Engineer: The target is a bacterial methyltransferase type 12 domain-containing protein: MDSSRQKQHYTEIHDAYEAHYYDASSMKYRSRFIYDWLFNHIDLSNASIADLACGSGYNSLAVMERFSDVRTVGFDISEPACESYKRTTGNAAQVLDLTRPAEIKEQFDGAIVVGGLHHCVVDLAQTLRNIAAMVRPGGHLLMMEPSADFALNVVRDKWYASDKYFDAPTEQALSHNAILKQAAPYFEGEAVRYFGGLAYFLILNSLVMRVPLGVKPMLWPIVKPIEVAFGNIPWSGMYPCFLAKWKRTGVPVSGCATIQ

The starting nanobody, numbered sequentially like the target rather than by an antibody scheme, is: EVQLVESGGGLVQPGRSLTLSCAASGFKIRVRYMGWYRQAPGKQRELVAAILARRTTYADSVKGRFTISRDNAKNSIYLQMNSLRPEDTALYYCAKSDGLALGGRIESEVDYWGQGTQVTVSS

In silico complex, binder last:
Amino acid sequence: MDSSRQKQHYTEIHDAYEAHYYDASSMKYRSRFIYDWLFNHIDLSNASIADLACGSGYNSLAVMERFSDVRTVGFDISEPACESYKRTTGNAAQVLDLTRPAEIKEQFDGAIVVGGLHHCVVDLAQTLRNIAAMVRPGGHLLMMEPSADFALNVVRDKWYASDKYFDAPTEQALSHNAILKQAAPYFEGEAVRYFGGLAYFLILNSLVMRVPLGVKPMLWPIVKPIEVAFGNIPWSGMYPCFLAKWKRTGVPVSGCATIQ
Amino acid sequence: EVQLVESGGGLVQPGRSLTLSCAASGFKIRVRYMGWYRQAPGKQRELVAAILARRTTYADSVKGRFTISRDNAKNSIYLQMNSLRPEDTALYYCAKSDGLALGGRIESEVDYWGQGTQVTVSS
């Protein structure tokens, strides 16, 4: 997968697409099953936070809601995304390709990446090196990504078994343990949680599931408790996504310098 | 608990101005889609204006006459209504949405409504 596919960038996204992923019901889902876990037991008040693959900045708004005097800065390969981030948050944003060597001018107290790393599989090692250069020792990297452990991936693989070369190398689900090993000298894993059930599909992925926007508010109170109960199953293969908290070690990344 | 308290409605003559206020509590307005809706007798409730951060949206019927604004320190939104017309007569509602894309621009996305404040434009 090369960087030219990232030119299918933000300009192809239109209001109807964002409506399904960031409508009221989807934001309630994100709050309950993503943000509450990611930000639990971590105090980011007065901290500087890098929002990586920041998009329109909705994840930064979640940080700003939960923490006093937090400063967020957006980073995205798409210039239109960075402009949208500035309008949405009122905060700074910079164009940055994490898959390429970059001069990192600032270190942050932490970073978030919500659904962004699986777009960086072209060079995930370089991506993790850049992220490590952006996060101060002792800081956290908070992430949400599609999980390679999900059992329904096996069903899809079976459908393509007769054509081994049909697998398109576009977007890949990620193995948490594999990417943590790639990050090993710079990050340590602190926590991981696998998630996603009926509400993940019907509420958060309503566009793919063909659920009309107007129906979602009626579905949400029904599917929410079902997903809460489903989330207690201790097998990662049941879940399409994972959340993770990684702590930045003291191991330096060469070429990184910030103003103290 | 979320509360939205509207004020500033009243009886005004055509061509005059009026300012509506909505004081919010229980959440931070700076990170939510907020809006003004109105409902005339016998009609469906319709969007007047909505705001998220620096993004504003106006109904075509009020563009150039009405201005939505926000004061984060007072956790309040306002609707400045200039050049009022008889067809602006309605019950005006403050609205809050958790949605961040179309949030306050679609009625079904609204999570909380105020009680409403009446605006009557008549000679």

How does it sit?

Analyst: It covers a mostly helical surface. In CDR1, V31 rests against target L61, M64 and E65, and R32 forms a salt bridge with E65. CDR2 lies around target T88. In CDR3, L100 and A101 make backbone hydrogen bonds with target Y22, while D98 and D111 pair with target K28. All structures and binding effects here come from computation, with no measurement behind them.

Engineer: What do L102→W and E109→V in CDR3 do?

Analyst: That design is far inferior by the score. L102 touches target A19, and E109 hydrogen-bonds to the backbone of target A24, despite lying near the like-charged D23. Valine's side chain cannot make that bond, and tryptophan needs more room, but the mutant has no reliable placement to show which matters.

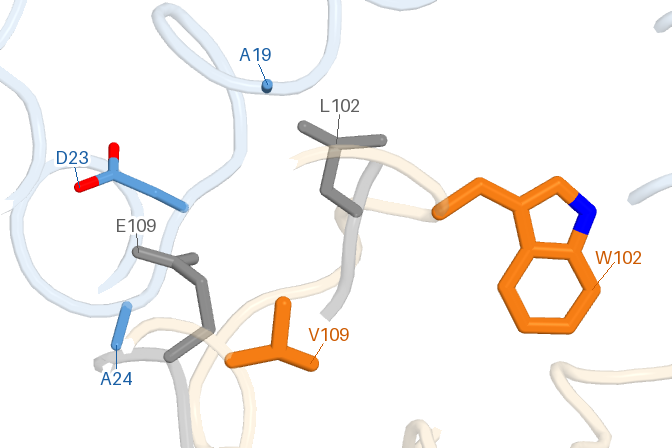
L102→W and E109→V near target A19, D23 and A24, with old side chains gray, new ones orange and target residues blue. Dashes in these pictures mark polar contacts in a single prediction; the text follows the consensus of the predictions, so the two can differ.

Engineer: How about V31→N in CDR1 with A101→P in CDR3?

Analyst: By the score it is far inferior to the start, and its position is uncertain. Asparagine puts a polar amide where valine meets the target's greasy L61 and M64. Proline lacks a backbone NH and could disrupt the bond from A101 to target Y22. Either may be responsible.

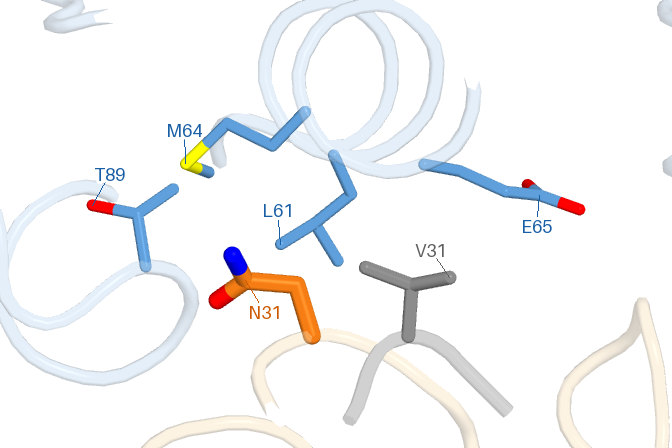
V31→N beside target L61, M64 and E65.

Engineer: And R54→Y in CDR2 with G99→Y in CDR3?

Analyst: The pair is far inferior by the score. R54 only grazes target R87 and G90, and G99 skims target Y22 to A24 and M27. No dependable complex emerges. A ring replacing glycine might crowd the loop against the target, though that is an inference.

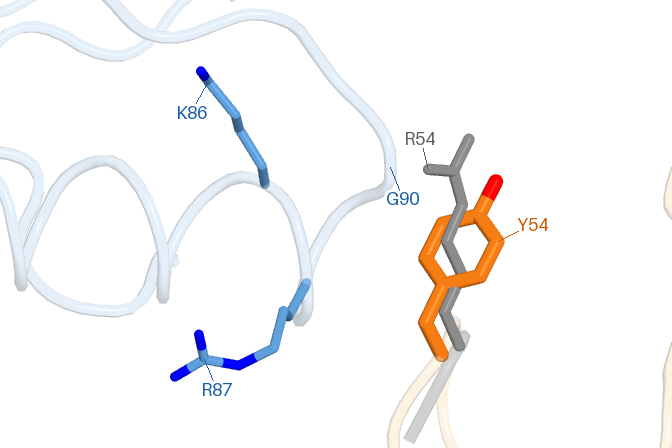
R54→Y near target K86, R87 and G90.

Engineer: What happens with R55→Y in CDR2 and E109→D?

Analyst: This too is far inferior by the score. R55 hydrogen-bonds to target Y58, S84 and T88, a network tyrosine probably cannot reproduce. Aspartate keeps the charge at 109 with less reach. The new contacts cannot be modelled with confidence.

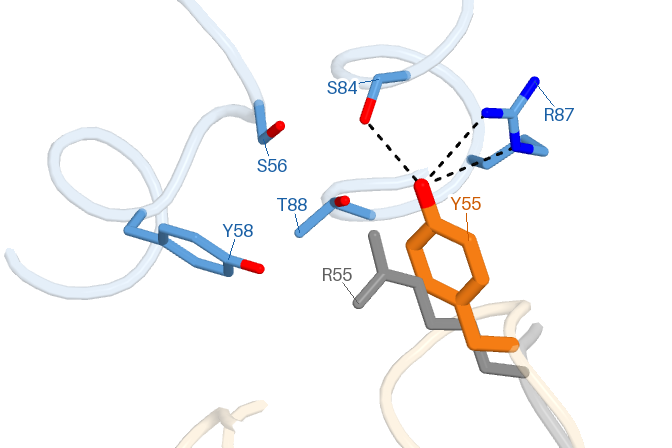
R55→Y among target Y58, S84, R87 and T88.

Engineer: What about L100→W with E109→A?

Analyst: It is inferior by the score, with no settled placement. L100 nestles against target M27, Y58 and L61, where tryptophan may be too broad. Alanine also removes the carboxylate that reaches the backbone of target A24.

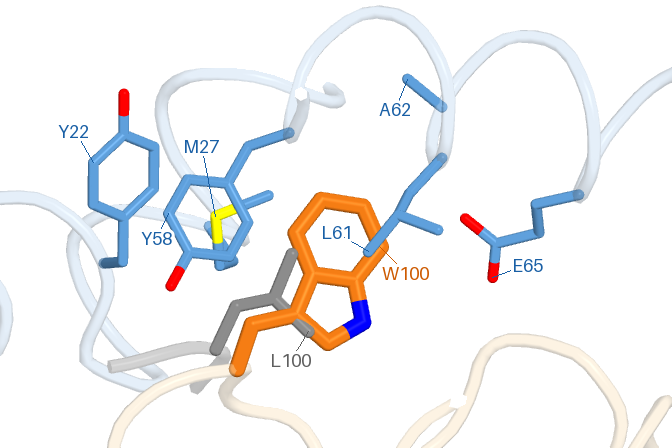
L100→W with target Y22, M27, Y58 and L61.

Engineer: And L100→I with D111→Y?

Analyst: That comes out far inferior by the score. Isoleucine branches next to the backbone that bonds to target Y22, and tyrosine gives up the charge that pairs with target K28. Both are plausible costs, but the predicted complex is too uncertain to confirm either.

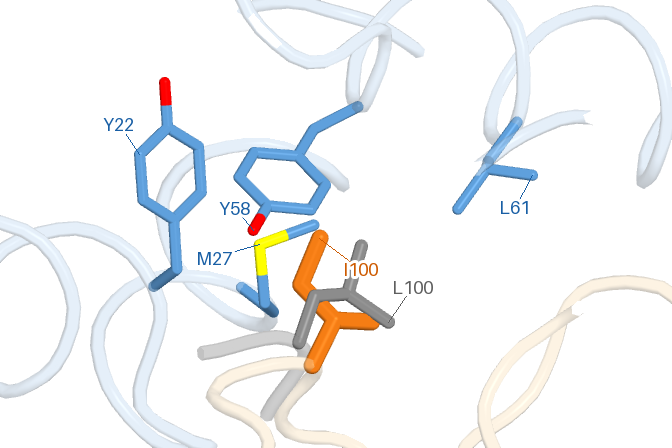
L100→I with target Y22, M27, Y58 and L61.

Engineer: How do E109→I and D111→S fare?

Analyst: They are inferior by the score, so the start remains the current lead. They remove the acids that engage target A24 and K28, which may leave this side of CDR3 unanchored. The nanobody again cannot be placed reliably.

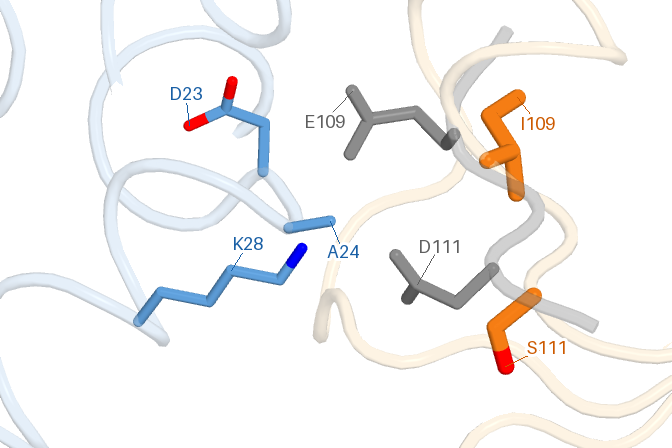
E109→I and D111→S near target D23, A24 and K28.

Engineer: What of A53→Y in CDR2 with L100→Y?

Analyst: This design is superior by the score and becomes the current lead, carrying both mutations forward. Where A53 touches target T88, Y53 spreads across target L61, M64 and T89. Y100 keeps the backbone bond to target Y22 and the contacts with M27, Y58 and L61. Binder L52 now meets target L61, while R55 leans on target T88 and loses its bond to S84. Fuller coverage of the hydrophobic patch probably helps, but neither tyrosine can be credited alone.

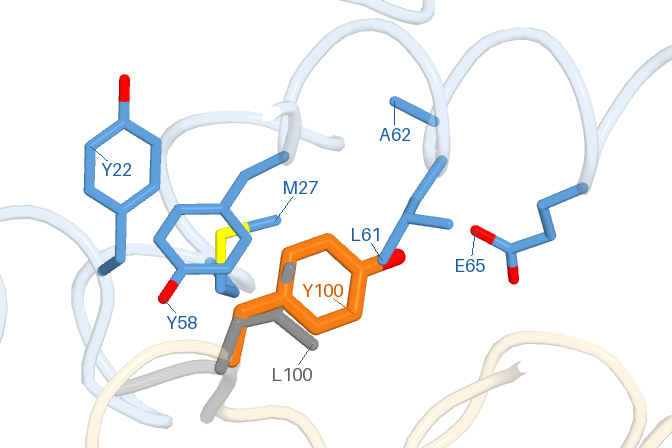
L100→Y with target Y22, M27, Y58, L61 and E65.

Engineer: On that background, what do V31→I and R32→S do?

Analyst: They make it inferior by the score. I31 touches target L61, M64 and E65, where the current lead's valine touches only E65, but S32 abandons the salt bridge to E65. Despite some new contacts elsewhere, D98 loses its bridge to target K28, and Y100 loses its bond to target Y22 and its contact with Y58. The extra packing apparently cannot compensate.

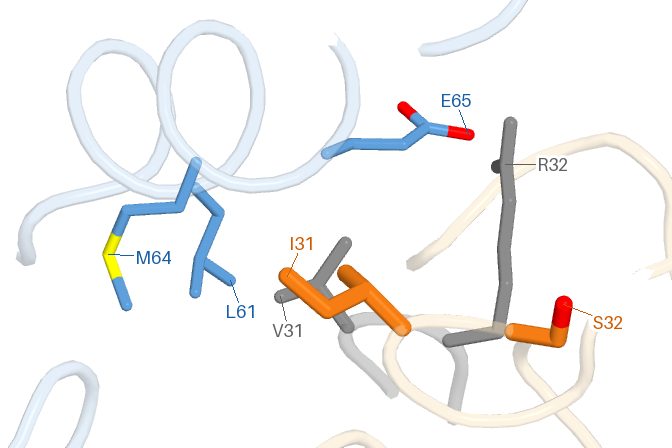
V31→I and R32→S beside target L61, M64 and E65.

Engineer: And R54→F with S97→D in CDR3?

Analyst: By the score, that is far inferior to the current lead. There, R54 lies against target T89, and S97 brushes target A24. Phenylalanine may be left exposed, and aspartate adds negative charge beside binder D98, but without a trustworthy structure the cause stays open.

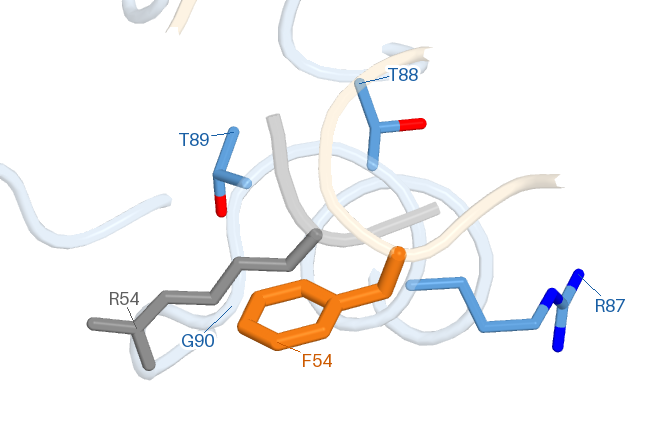
R54→F near target R87, T88, T89 and G90.

Engineer: What about R54→G with Y100→F?

Analyst: The result is far inferior by the score. F100 keeps the tyrosine's contacts, whereas G54 lets go of target T89. Binder L52 also loses target L61, and both Y53's packing and R30's hydrogen bond at target M64 disappear. Glycine may loosen CDR2, although the missing hydroxyl at 100 could also matter.

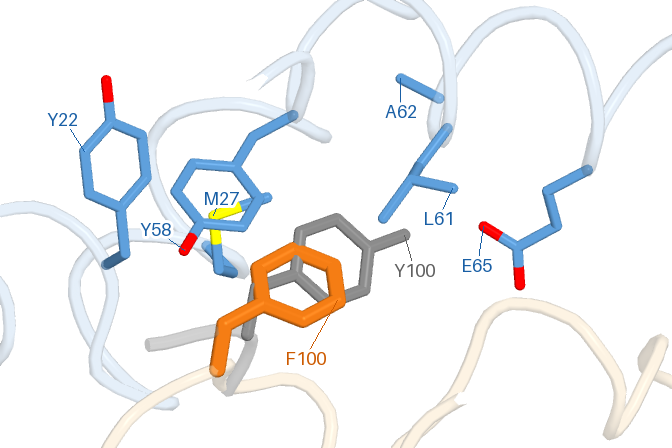
Y100→F with target Y22, M27, Y58, L61 and E65.

Engineer: How do I106→L and E109→D in CDR3 compare?

Analyst: They are superior by the score, and both join the current lead. Neither residue at 106 holds a steady target contact here. D109 keeps the bond to the backbone of target A24 and now also presses against that residue, while R54 gains contact with target G90. The shorter acid may fit more snugly, though it remains near target D23. This hints that R55→Y is the costly mutation in the earlier pairing with E109→D, but the backgrounds differ.

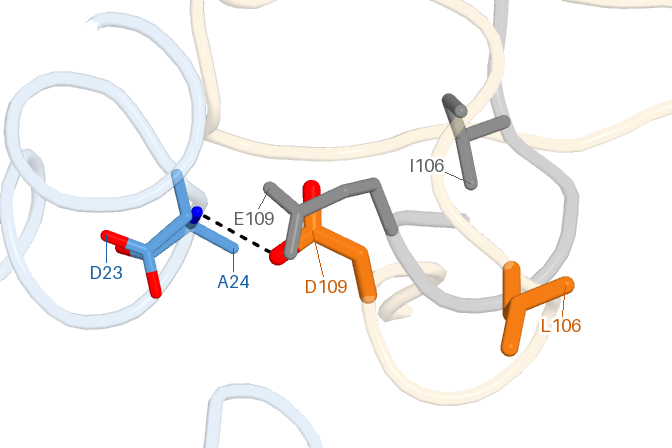
E109→D and I106→L, with target D23 and A24.

Engineer: What follows from R32→K with G104→S in CDR3?

Analyst: A design superior by the score, which takes over as the current lead. K32 preserves the salt bridge to target E65, and S104 lightly touches target A19, where glycine has no steady contact. R55 trades its hydrogen bond to target T88 for a salt bridge with target E18, and A101 regains contact with E18 and Y22. The benefit may come indirectly, from the loops settling differently.

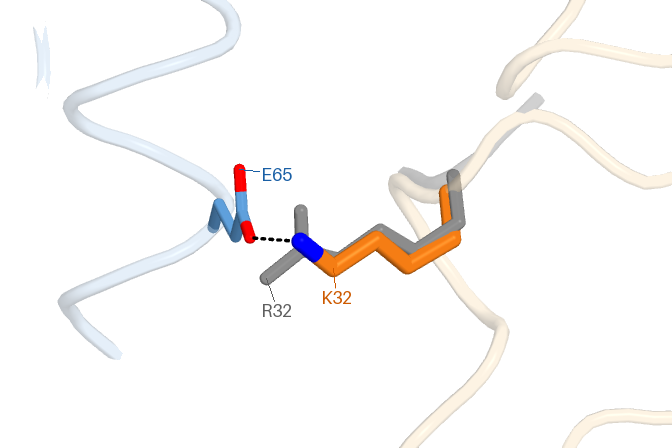
R32→K beside target E65.

Engineer: And V31→S with R54→S?

Analyst: Those are far inferior by the score. S54 replaces a contact with target G90 by hydrogen bonds to the backbone of target R87 and T88, but S31 scarcely reaches target L61 and E65, which valine covers. Y100 loses a hydrogen bond to target E65 that it has in the current lead, and A101 no longer rests on target Y22. New polar bonds at the edge seem a poor exchange for central packing.

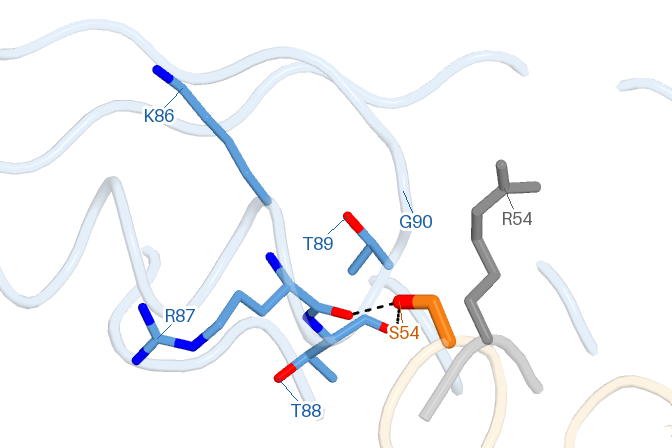
R54→S near target R87, T88 and G90.

Engineer: What about the reversions Y100→L and D109→E?

Analyst: Together they are far inferior by the score, so the current lead stands. L100 keeps target Y22, M27 and Y58 but loses L61 and the bond to E65. E109 still bonds to target A24 without packing against it. R55 swaps target E18 back for its T88 bond, while V31 and A101 lose packing on target L61 and Y22, respectively. This supports Y100 and D109 as a pair without separating them.

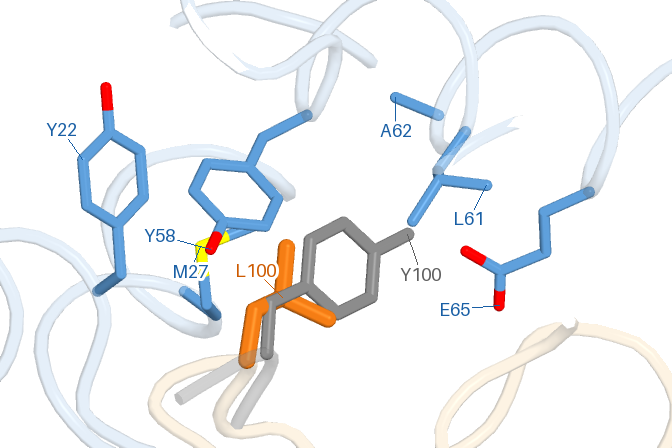
Y100→L with target Y22, M27, Y58, L61 and E65.

Engineer: Which design is best overall?

Analyst: The one carrying R32→K, A53→Y, L100→Y, G104→S, I106→L and E109→D. It is far superior to the start by the score, with a confidently predicted interface in which L106 also reaches target L213. Its sequence is: EVQLVESGGGLVQPGRSLTLSCAASGFKIRVKYMGWYRQAPGKQRELVAAILYRRTTYADSVKGRFTISRDNAKNSIYLQMNSLRPEDTALYYCAKSDGYALGSRLESDVDYWGQGTQVTVSS

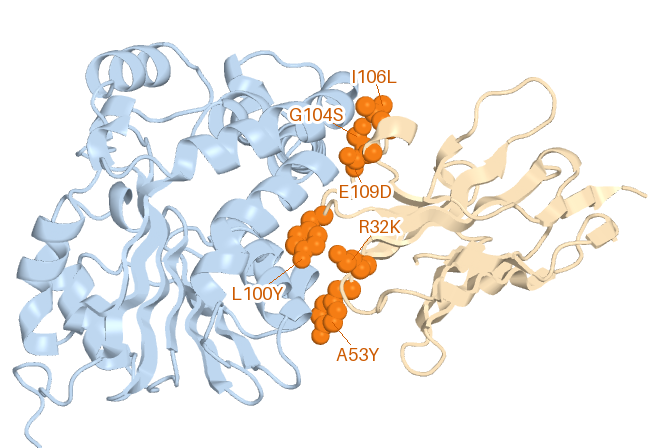
The whole final complex, with the target pale blue, the binder pale orange and side chains that differ from the start as orange spheres.

Engineer: So what does this target want from a binder?

Analyst: The predictions favor covering target M27, Y58, L61 and M64 with a compact hydrophobic residue at binder position 31, leucine at 52 and tyrosines at 53 and 100, while the backbone at 100 and 101 bonds to target Y22. Around that core, they favor a positive charge at 32 for target E65, arginine at 55 for target E18 and Y58, acids at 98 and 111 for target K28, and a short acid at 109 for the backbone of target A24.

They disfavor designs that remove the charges at binder positions 32, 55, 109 or 111, make 31 polar, replace R54, put proline at 101, or add large rings at 99 or 102. Because the mutations all come in pairs, each single-position preference remains an inference.